# Reshaping a minibinder against a bacterial sigma factor

An aspartate stood out from one helix of the target, a bacterial RNA polymerase sigma factor, and arginines of the starting 84-residue minibinder clustered around it. Glutamates continued along that helix, with aromatic patches toward either end.

Target sequence: MGDFRAFYKKHRDRLFAYLMRSTGDYFLSGDILQESFTRYLEKYGKEGPNTALLYTIARNAVVDGYRKQGYDVQLFDEQEYSQHNPETHMTVREDYRRVLSAMQELSPEERDVLSLVVSSDLSYRQIARITGTSEGNVKVRVHRARVKLRKIMNTGEK

Starting binder: DDEIRELVGEMVSAIQSAIAARRKGESEEEIVKRAVRRLKVLFKAMDVSDEELKELLERLEKAAKKSGNPLFKRVVERFKKEVQ

A model of the two together, with the target as the first chain:
Amino acid sequence: MGDFRAFYKKHRDRLFAYLMRSTGDYFLSGDILQESFTRYLEKYGKEGPNTALLYTIARNAVVDGYRKQGYDVQLFDEQEYSQHNPETHMTVREDYRRVLSAMQELSPEERDVLSLVVSSDLSYRQIARITGTSEGNVKVRVHRARVKLRKIMNTGEK
Amino acid sequence: DDEIRELVGEMVSAIQSAIAARRKGESEEEIVKRAVRRLKVLFKAMDVSDEELKELLERLEKAAKKSGNPLFKRVVERFKKEVQ
């Protein structure tokens, strides 16, 4: 029990960052975050802390569950805007928003592996397993993604 | 006390996320059930004492009143019934 609270606190913000980089959608990321920890905890009793499991659950929700089911989230609901106070939460992260926008210009495969690499402590072997590719391919995709991201960010600065 | 305030914050976030990220074809009852499930999991994970439960429920009820959202209120009321 104490182990889960420490695990949750350690990974909550990192998982949210991963989801934001992957989806670019604040409300969708919040929903997947909470669902991922819920599903993780339901399975937790036998195996102890397992970061790879958490990210597998979250990635599957991004790829399979919410997109394929026609998930309908509106970005600028005035009622939701007032309740969440987006100015306080989102304005502080202006540099973060530029990165998120640039992430959405990457190919899905590049964004997938880069989001995992920069947001988690997962090894390339674990990331390869989660994404269904080889370690070598993860390295290639990460390299290409970083190069492409730098070009996008530099062009935007002009 | 700080731990209960943090738990309340996480529960409020879980409710707001469930409501804001309404799934296609999901009824209000399905939203409420999904949110309550999330609260029950967080509650189980935190090993809340009887004294802490009283404070938790008071803070959640205050948050529900402040929200003015009927679904938020329904979630809190149902959660309260299920943990007592």
């Amino acid at each position: 029990m104490g182990d889960f609270r420490a695990f949750y606190k350690k990974h909550r913000d990192r998982l949210f960052a991963y989801l934001m980089r992957s989806t670019g959608d604040y409300f969708l990321s919040g929903d997947i975050l909470q669902e991922s920890f819920t599903r993780y905890l339901e399975k937790y009793g036998k195996e102890g802390p397992n970061t790879a499991l958490l990210y597998t659950i979250a990635r599957n929700a991004v790829v399979d569950g919410y997109r394929k089911q026609g998930y309908d989230v509106q970005l600028f609901d005035e009622q939701e805007y007032s309740q969440h106070n987006p100015e306080t939460h989102m304005t502080v992260r202006e540099d973060y928003r530029r990165v998120l926008s640039a992430m959405q210009e990457l190919s899905p495969e590049e964004r997938d592996v880069l989001s995992l690499v920069v947001s988690s402590d997962l090894s390339y072997r674990q990331i390869a397993r989660i994404t269904g590719t080889s370690e070598g391919n993860v390295k290639v995709r990460v390299h290409r993604a970083r190069v492409k991201l730098r070009k996008i960010m530099n062009t935007g600065e002009k | 006390d700080d731990e209960i305030r943090e738990l309340v914050g996480e529960m409020v976030s879980a409710i707001q996320s469930a409501i804001a990220a309404r799934r296609k074809g999901e009824s209000e009852e399905e939203i409420v059930k999904r949110a309550v499930r999330r609260l029950k999991v967080l509650f189980k994970a935190m090993d809340v004492s009887d004294e802490e439960l009283k404070e938790l429920l008071e803070r959640l009820e205050k948050a529900a009143k402040k929200s003015g959202n009927p679904l938020f209120k329904r979630v809190v009321e149902r959660f309260k019934k299920e943990v007592q």

All structures and effects described here came from computational prediction and evaluation of the interface, and none was measured.

The aspartate was target Asp31, paired with binder Arg23, Arg34 and Arg38. Elsewhere, glutamates on binder helix 1 met target Arg5, Lys9 and Arg12. Each mutant was made from the incumbent, the best design up to that point, and every swap was in the binder.

## 1. Alanine 45 to leucine

Swapping alanine 45 to leucine in helix 2 was predicted to weaken binding. Alanine had rested against target Phe4 and Leu41. Leucine kept Phe4 and reached Arg5 and Tyr8 but left Leu41, so its shape may have suited this patch poorly. The starting design remained the incumbent.

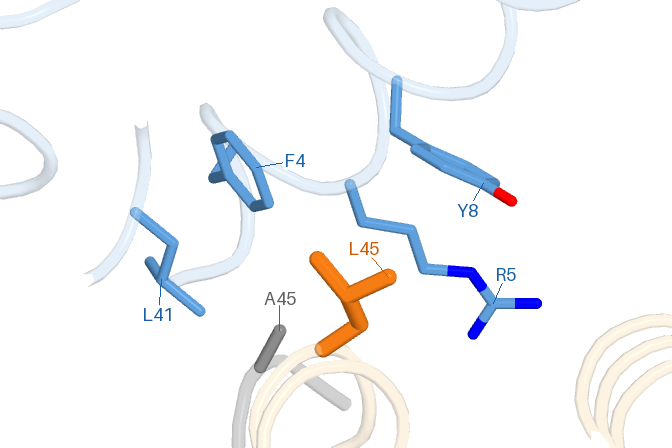
Alanine 45 (gray) to leucine (orange), with target Phe4, Arg5, Tyr8 and Leu41 in blue. Only one of the repeated predictions is pictured each time, with dashes for its possible hydrogen bonds; the text follows the consensus of the predictions, so the two can differ.

## 2. Alanine 21 to leucine

Changing alanine 21 to leucine, in the loop after helix 1, was predicted to stabilize the complex. Where alanine had touched target Asp31, leucine lay against Phe27 and Tyr71, whose rings are natural partners for a nonpolar side chain. The pose shifted, and binder Arg22 and Lys24 formed backbone hydrogen bonds with target Asp72 and Gly70, respectively. Both the packing and the loop pairing probably helped. This mutant became the incumbent.

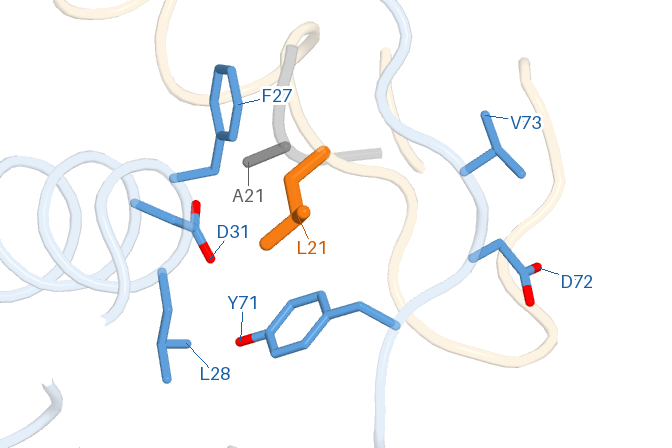
Alanine 21 to leucine, with target Phe27, Asp31, Tyr71 and Asp72.

## 3. Arginine 37 to lysine, glutamate 52 to lysine

The mutant combining arginine 37 to lysine in helix 2 with glutamate 52 to lysine in helix 3 ranked worse. Arginine had bridged target Glu35 and Glu42, whereas lysine, in a shifted pose, kept only the Glu42 bridge. Position 52 had no lasting target contact in either form. That points to the loss of arginine's broad charged group, although the swaps were not separated.

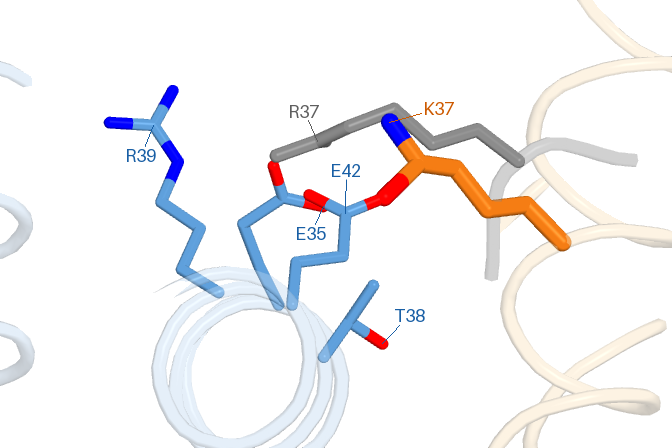
Arginine 37 to lysine, with target Glu35, Thr38, Arg39 and Glu42.

## 4. Arginine 22 to histidine, arginine 37 to glutamine

Together, arginine 22 to histidine and arginine 37 to glutamine had a strongly negative predicted effect. The loop's Arg22 had lain against target Asp72, and Arg37 had paired with target Glu35 and Glu42. The mutant could not be placed reliably. Removing positive charge opposite an acidic surface is a plausible cause, but neither swap can be blamed alone.

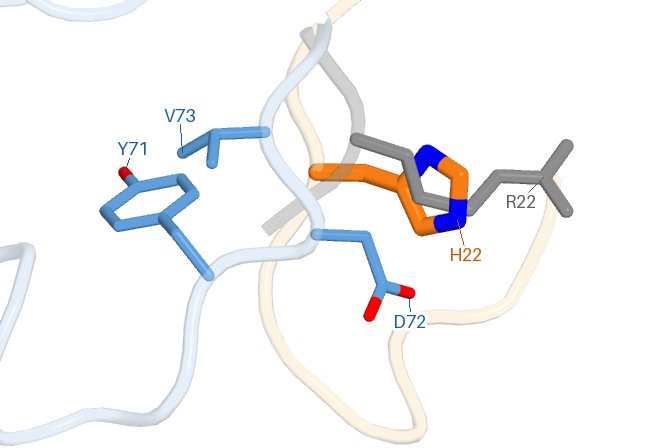
Arginine 22 to histidine, with target Tyr71, Asp72 and Val73.

## 5. Glutamate 10 to arginine

Reversing a charge in helix 1, glutamate 10 to arginine, was predicted to destabilize the complex. Glutamate had touched target Tyr8. Arginine found a salt bridge to target Glu87 but also sat close to target Arg12, and as the pose moved, binder Arg23 lost its bridge to Asp31. Repulsion from Arg12 may have outweighed the new pairing.

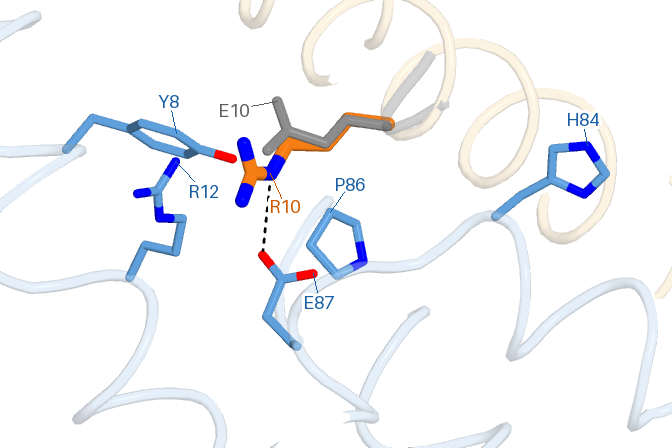
Glutamate 10 to arginine, with the old binder overlaid on the new pose beside target Tyr8, Arg12 and Glu87.

## 6. Serine 17 to tyrosine, methionine 46 to leucine

With serine 17 to tyrosine in helix 1 and methionine 46 to leucine in helix 2, the ranking was essentially unchanged. Serine had only grazed the target, while tyrosine spread over Gly30, Leu33, Gln34, Tyr81 and Asn85 and hydrogen-bonded to Glu87. Leucine kept methionine's contact with target Arg5 but lost Phe4. A gain and a loss may have cancelled, and neither swap was kept.

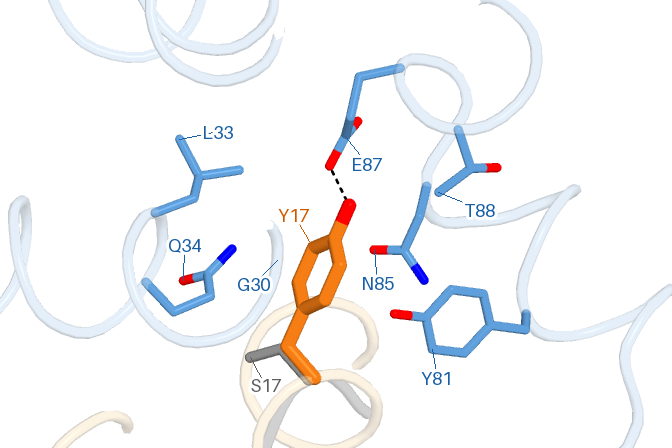
Serine 17 to tyrosine, with target Gly30, Leu33, Gln34, Tyr81 and Glu87.

## 7. Alanine 20 to methionine, leucine 71 to threonine

Pairing alanine 20 to methionine in helix 1 with leucine 71 to threonine in helix 4 was predicted to weaken binding. Alanine had sat against target Tyr81, but methionine found no stable partner, and the backbone bond to target Asp72 disappeared. Binder position 71 had no persistent target contact before or after, so any effect there was presumably indirect.

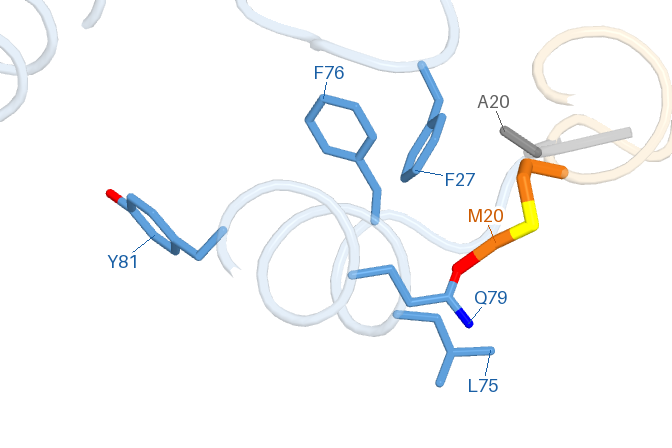
Alanine 20 to methionine, with target Phe27, Leu75, Phe76 and Tyr81.

## 8. Valine 41 to leucine

The conservative swap of valine 41 to leucine in helix 2 ranked worse. Leucine retained target Thr38 and Leu41 but lost Glu42. Binder Met46 also left target Phe4, and the backbone bond to target Gly70 went, suggesting that the longer side chain disturbed the fit beyond its own neighbours.

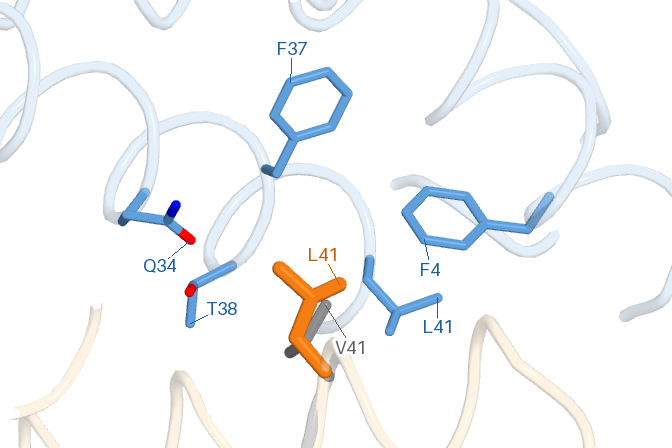
Valine 41 to leucine, with the old binder overlaid on the new pose beside target Phe4, Thr38 and Leu41.

## 9. Leucine 21 to asparagine

Changing leucine 21 to asparagine was predicted to destabilize the complex severely. No trustworthy pose emerged, leaving the new contacts unknown. A polar amide is costly to bury and was probably a poor substitute for leucine against target Phe27 and Tyr71.

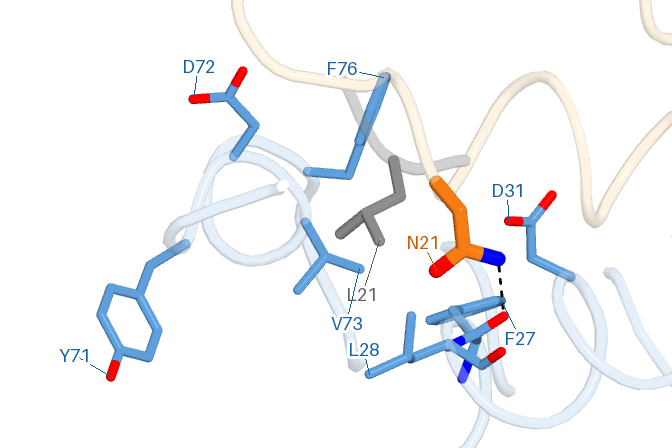
Leucine 21 to asparagine, with target Phe27, Leu28, Asp31 and Tyr71.

## 10. Alanine 18 to histidine

The mutant carrying alanine 18 to histidine in helix 1 ranked far worse. Alanine had just brushed target Asp31, and with histidine the binder's placement became uncertain. There may have been no room for a ring, though the contacts could not establish this.

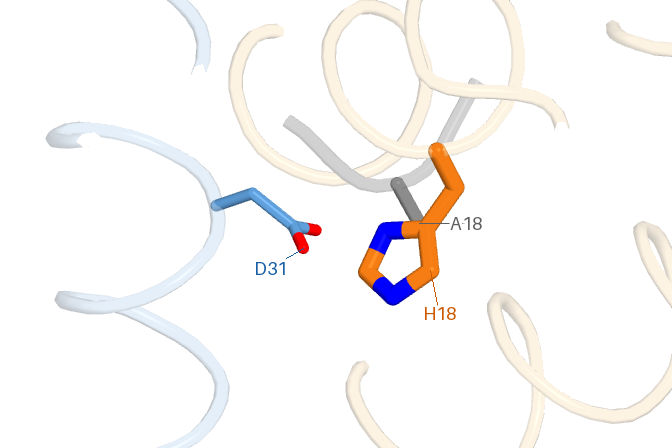
Alanine 18 to histidine, with target Asp31.

## 11. Leucine 7 to phenylalanine, lysine 24 to glutamate

Combining leucine 7 to phenylalanine in helix 1 with lysine 24 to glutamate in the loop was predicted to weaken binding greatly. Position 7 merely exchanged a glancing contact with target Arg5 for one with Lys9. Glutamate only skimmed target Gln69, the pose shifted, and the backbone bonds to target Gly70 and Asp72 were lost. An added negative charge may have unsettled the loop, but phenylalanine could also have contributed.

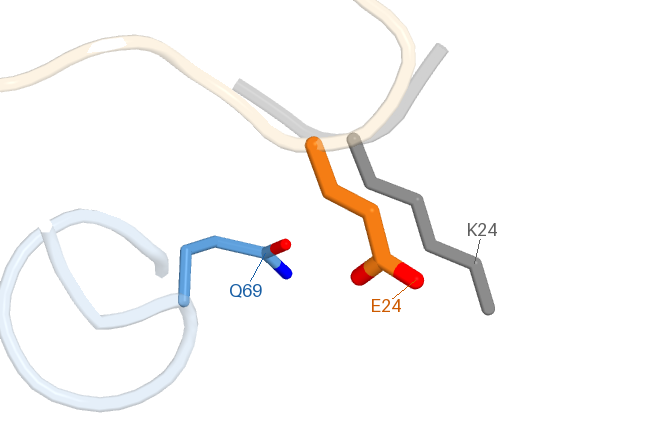
Lysine 24 to glutamate, with the old binder overlaid on the new pose beside target Gln69.

## 12. Glutamine 16 to tryptophan

For glutamine 16 to tryptophan in helix 1, the predicted effect was large and negative. Glutamine had nestled among target Phe76, Tyr81 and His84 and hydrogen-bonded to Asn85. Tryptophan kept only Tyr81, probably because its rigid ring could not follow the slimmer, flexible side chain into that space.

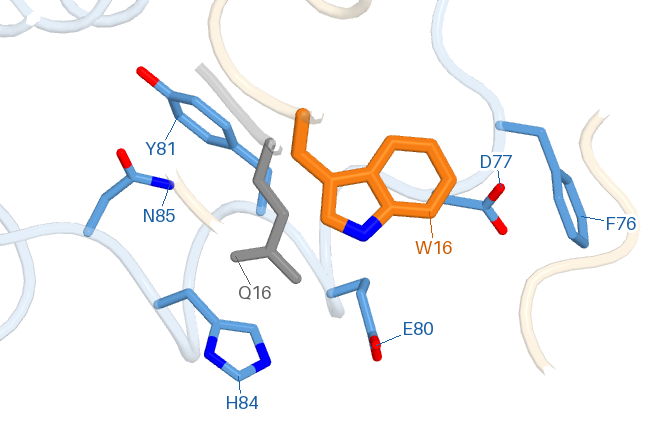
Glutamine 16 to tryptophan, with target Phe76, Tyr81, His84 and Asn85.

## 13. Alanine 20 to aspartate, leucine 42 to isoleucine

Swapping alanine 20 to aspartate along with leucine 42 to isoleucine in helix 2 gave a mutant that ranked worse. Position 20 moved from target Tyr81 to Phe27, and isoleucine lost leucine's faint contact with target Phe4 and Leu41. A carboxylate against an aromatic surface is a likely liability, although its share of the effect was not isolated.

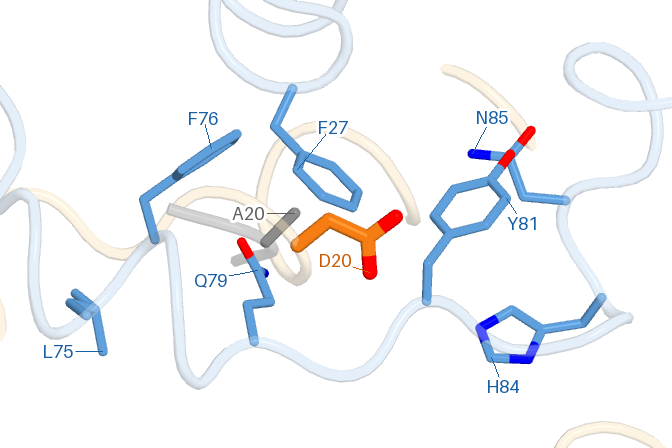
Alanine 20 to aspartate, with target Phe27, Phe76 and Tyr81.

## 14. Leucine 21 to tyrosine

Changing leucine 21 to tyrosine left predicted binding about the same. Tyrosine kept target Phe27 and Tyr71, added Leu28 and Asp31, and hydrogen-bonded to the Tyr66 backbone. However, the loop's backbone bond to target Asp72 was lost, perhaps offsetting those gains. The incumbent kept its leucine.

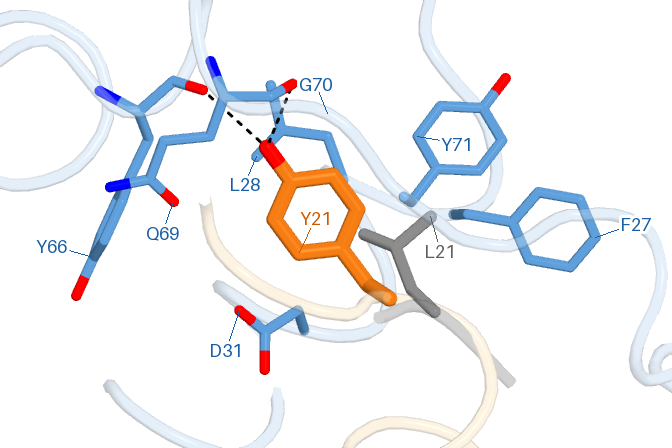
Leucine 21 to tyrosine, with target Phe27, Leu28, Asp31, Tyr66 and Tyr71.

## 15. Arginine 38 to tyrosine, aspartate 47 to glutamine

Arginine 38 to tyrosine in helix 2, together with aspartate 47 to glutamine in the following loop, was predicted to strengthen binding. Tyrosine replaced arginine's salt bridges to target Asp31 and Glu35 with hydrogen bonds, while preserving a bond to the Asp31 backbone and packing against Gln34. Glutamine lightly touched target Met1 and Gly2, where aspartate had made no lasting contact. Binder Ala14 and Ser17 settled onto the Asp31 helix, although binder Leu21 left target Phe27.

With other binder arginines nearby to supply charge, a hydrogen-bonding ring may have fitted well, but the credit belongs to the pair. Both swaps joined Leu21 in the new incumbent.

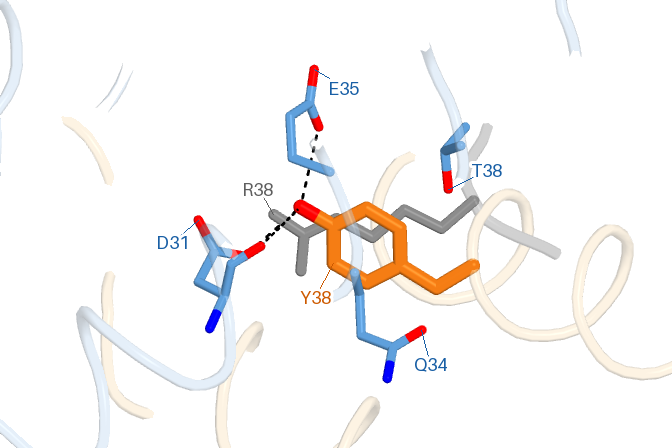
Arginine 38 to tyrosine, with target Asp31, Gln34, Glu35 and Thr38.

## 16. Glutamate 10 to serine

The predicted effect of glutamate 10 to serine was roughly neutral. Serine replaced the salt bridge to target Arg12 with a hydrogen bond and gave up Tyr8, while binder Gln16 gained a hydrogen bond to target His84. Taken with the arginine mutant, this suggests that avoiding positive charge here mattered more than keeping a salt bridge. Glutamate stayed.

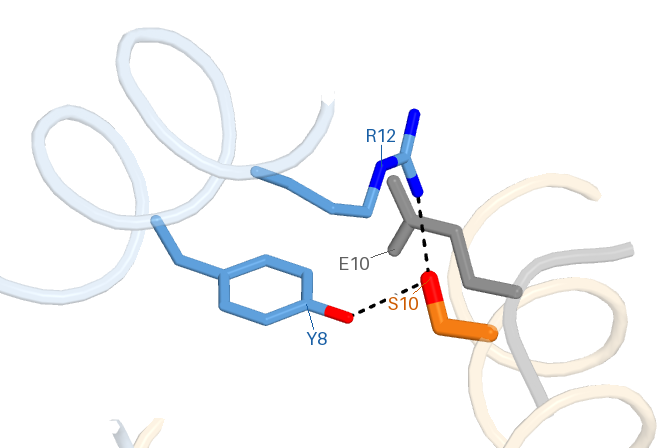
Glutamate 10 to serine, with target Tyr8 and Arg12.

## 17. Alanine 45 to isoleucine

Swapping alanine 45 to isoleucine was predicted to stabilize the complex. In this incumbent, alanine had touched target Phe4. Isoleucine instead lay against Arg5, Tyr8 and Leu41, and binder Glu10 gained a hydrogen bond to target Tyr8, though binder Val41 left target Leu41. Leucine at position 45 had missed Leu41, so branching nearer the backbone may explain the difference, with the caveat that the two were tested in different backgrounds. The swap was kept.

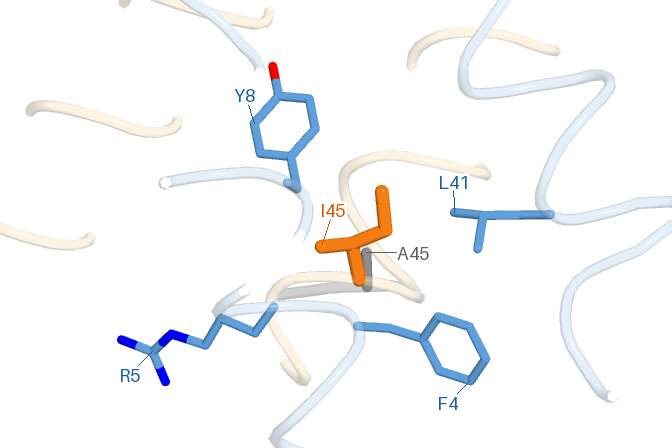
Alanine 45 to isoleucine, with target Phe4, Arg5, Tyr8 and Leu41.

## What this target wants from a binder

The best design carried Leu21, Tyr38, Ile45 and Gln47. It ranked far better than the start, and its interface was predicted with confidence.

Final binder: DDEIRELVGEMVSAIQSAIALRRKGESEEEIVKRAVRYLKVLFKIMQVSDEELKELLERLEKAAKKSGNPLFKRVVERFKKEVQ

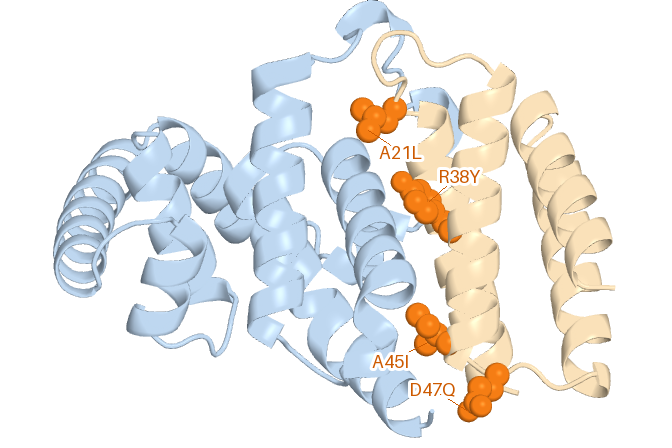
The final complex, with the target pale blue, the binder pale orange and the side chains changed from the start as orange spheres.

The predictions favored a polar centre with hydrophobic packing at either end. Binder Arg23, Arg34 and Arg37 covered the target's acidic stripe of Asp31, Glu35 and Glu42, while Tyr38, introduced alongside Gln47, supplied packing and hydrogen bonds. At one end, position 21 did best with leucine or tyrosine against target Tyr71. At the other, valine at 41 and isoleucine at 45 suited the surface around target Thr38, Leu41 and Tyr8. Helix 1 offered glutamates to target Arg5 and Arg12, although serine also served at position 10.

The predictions disfavored asparagine at binder position 21, arginine at 10, leucine at 41 or 45, and the bulky rings tried at 16 and 18. Less certainly, because the evidence came from paired swaps, they favored keeping Arg37, a small residue at 20, and the basic loop residues at 22 and 24.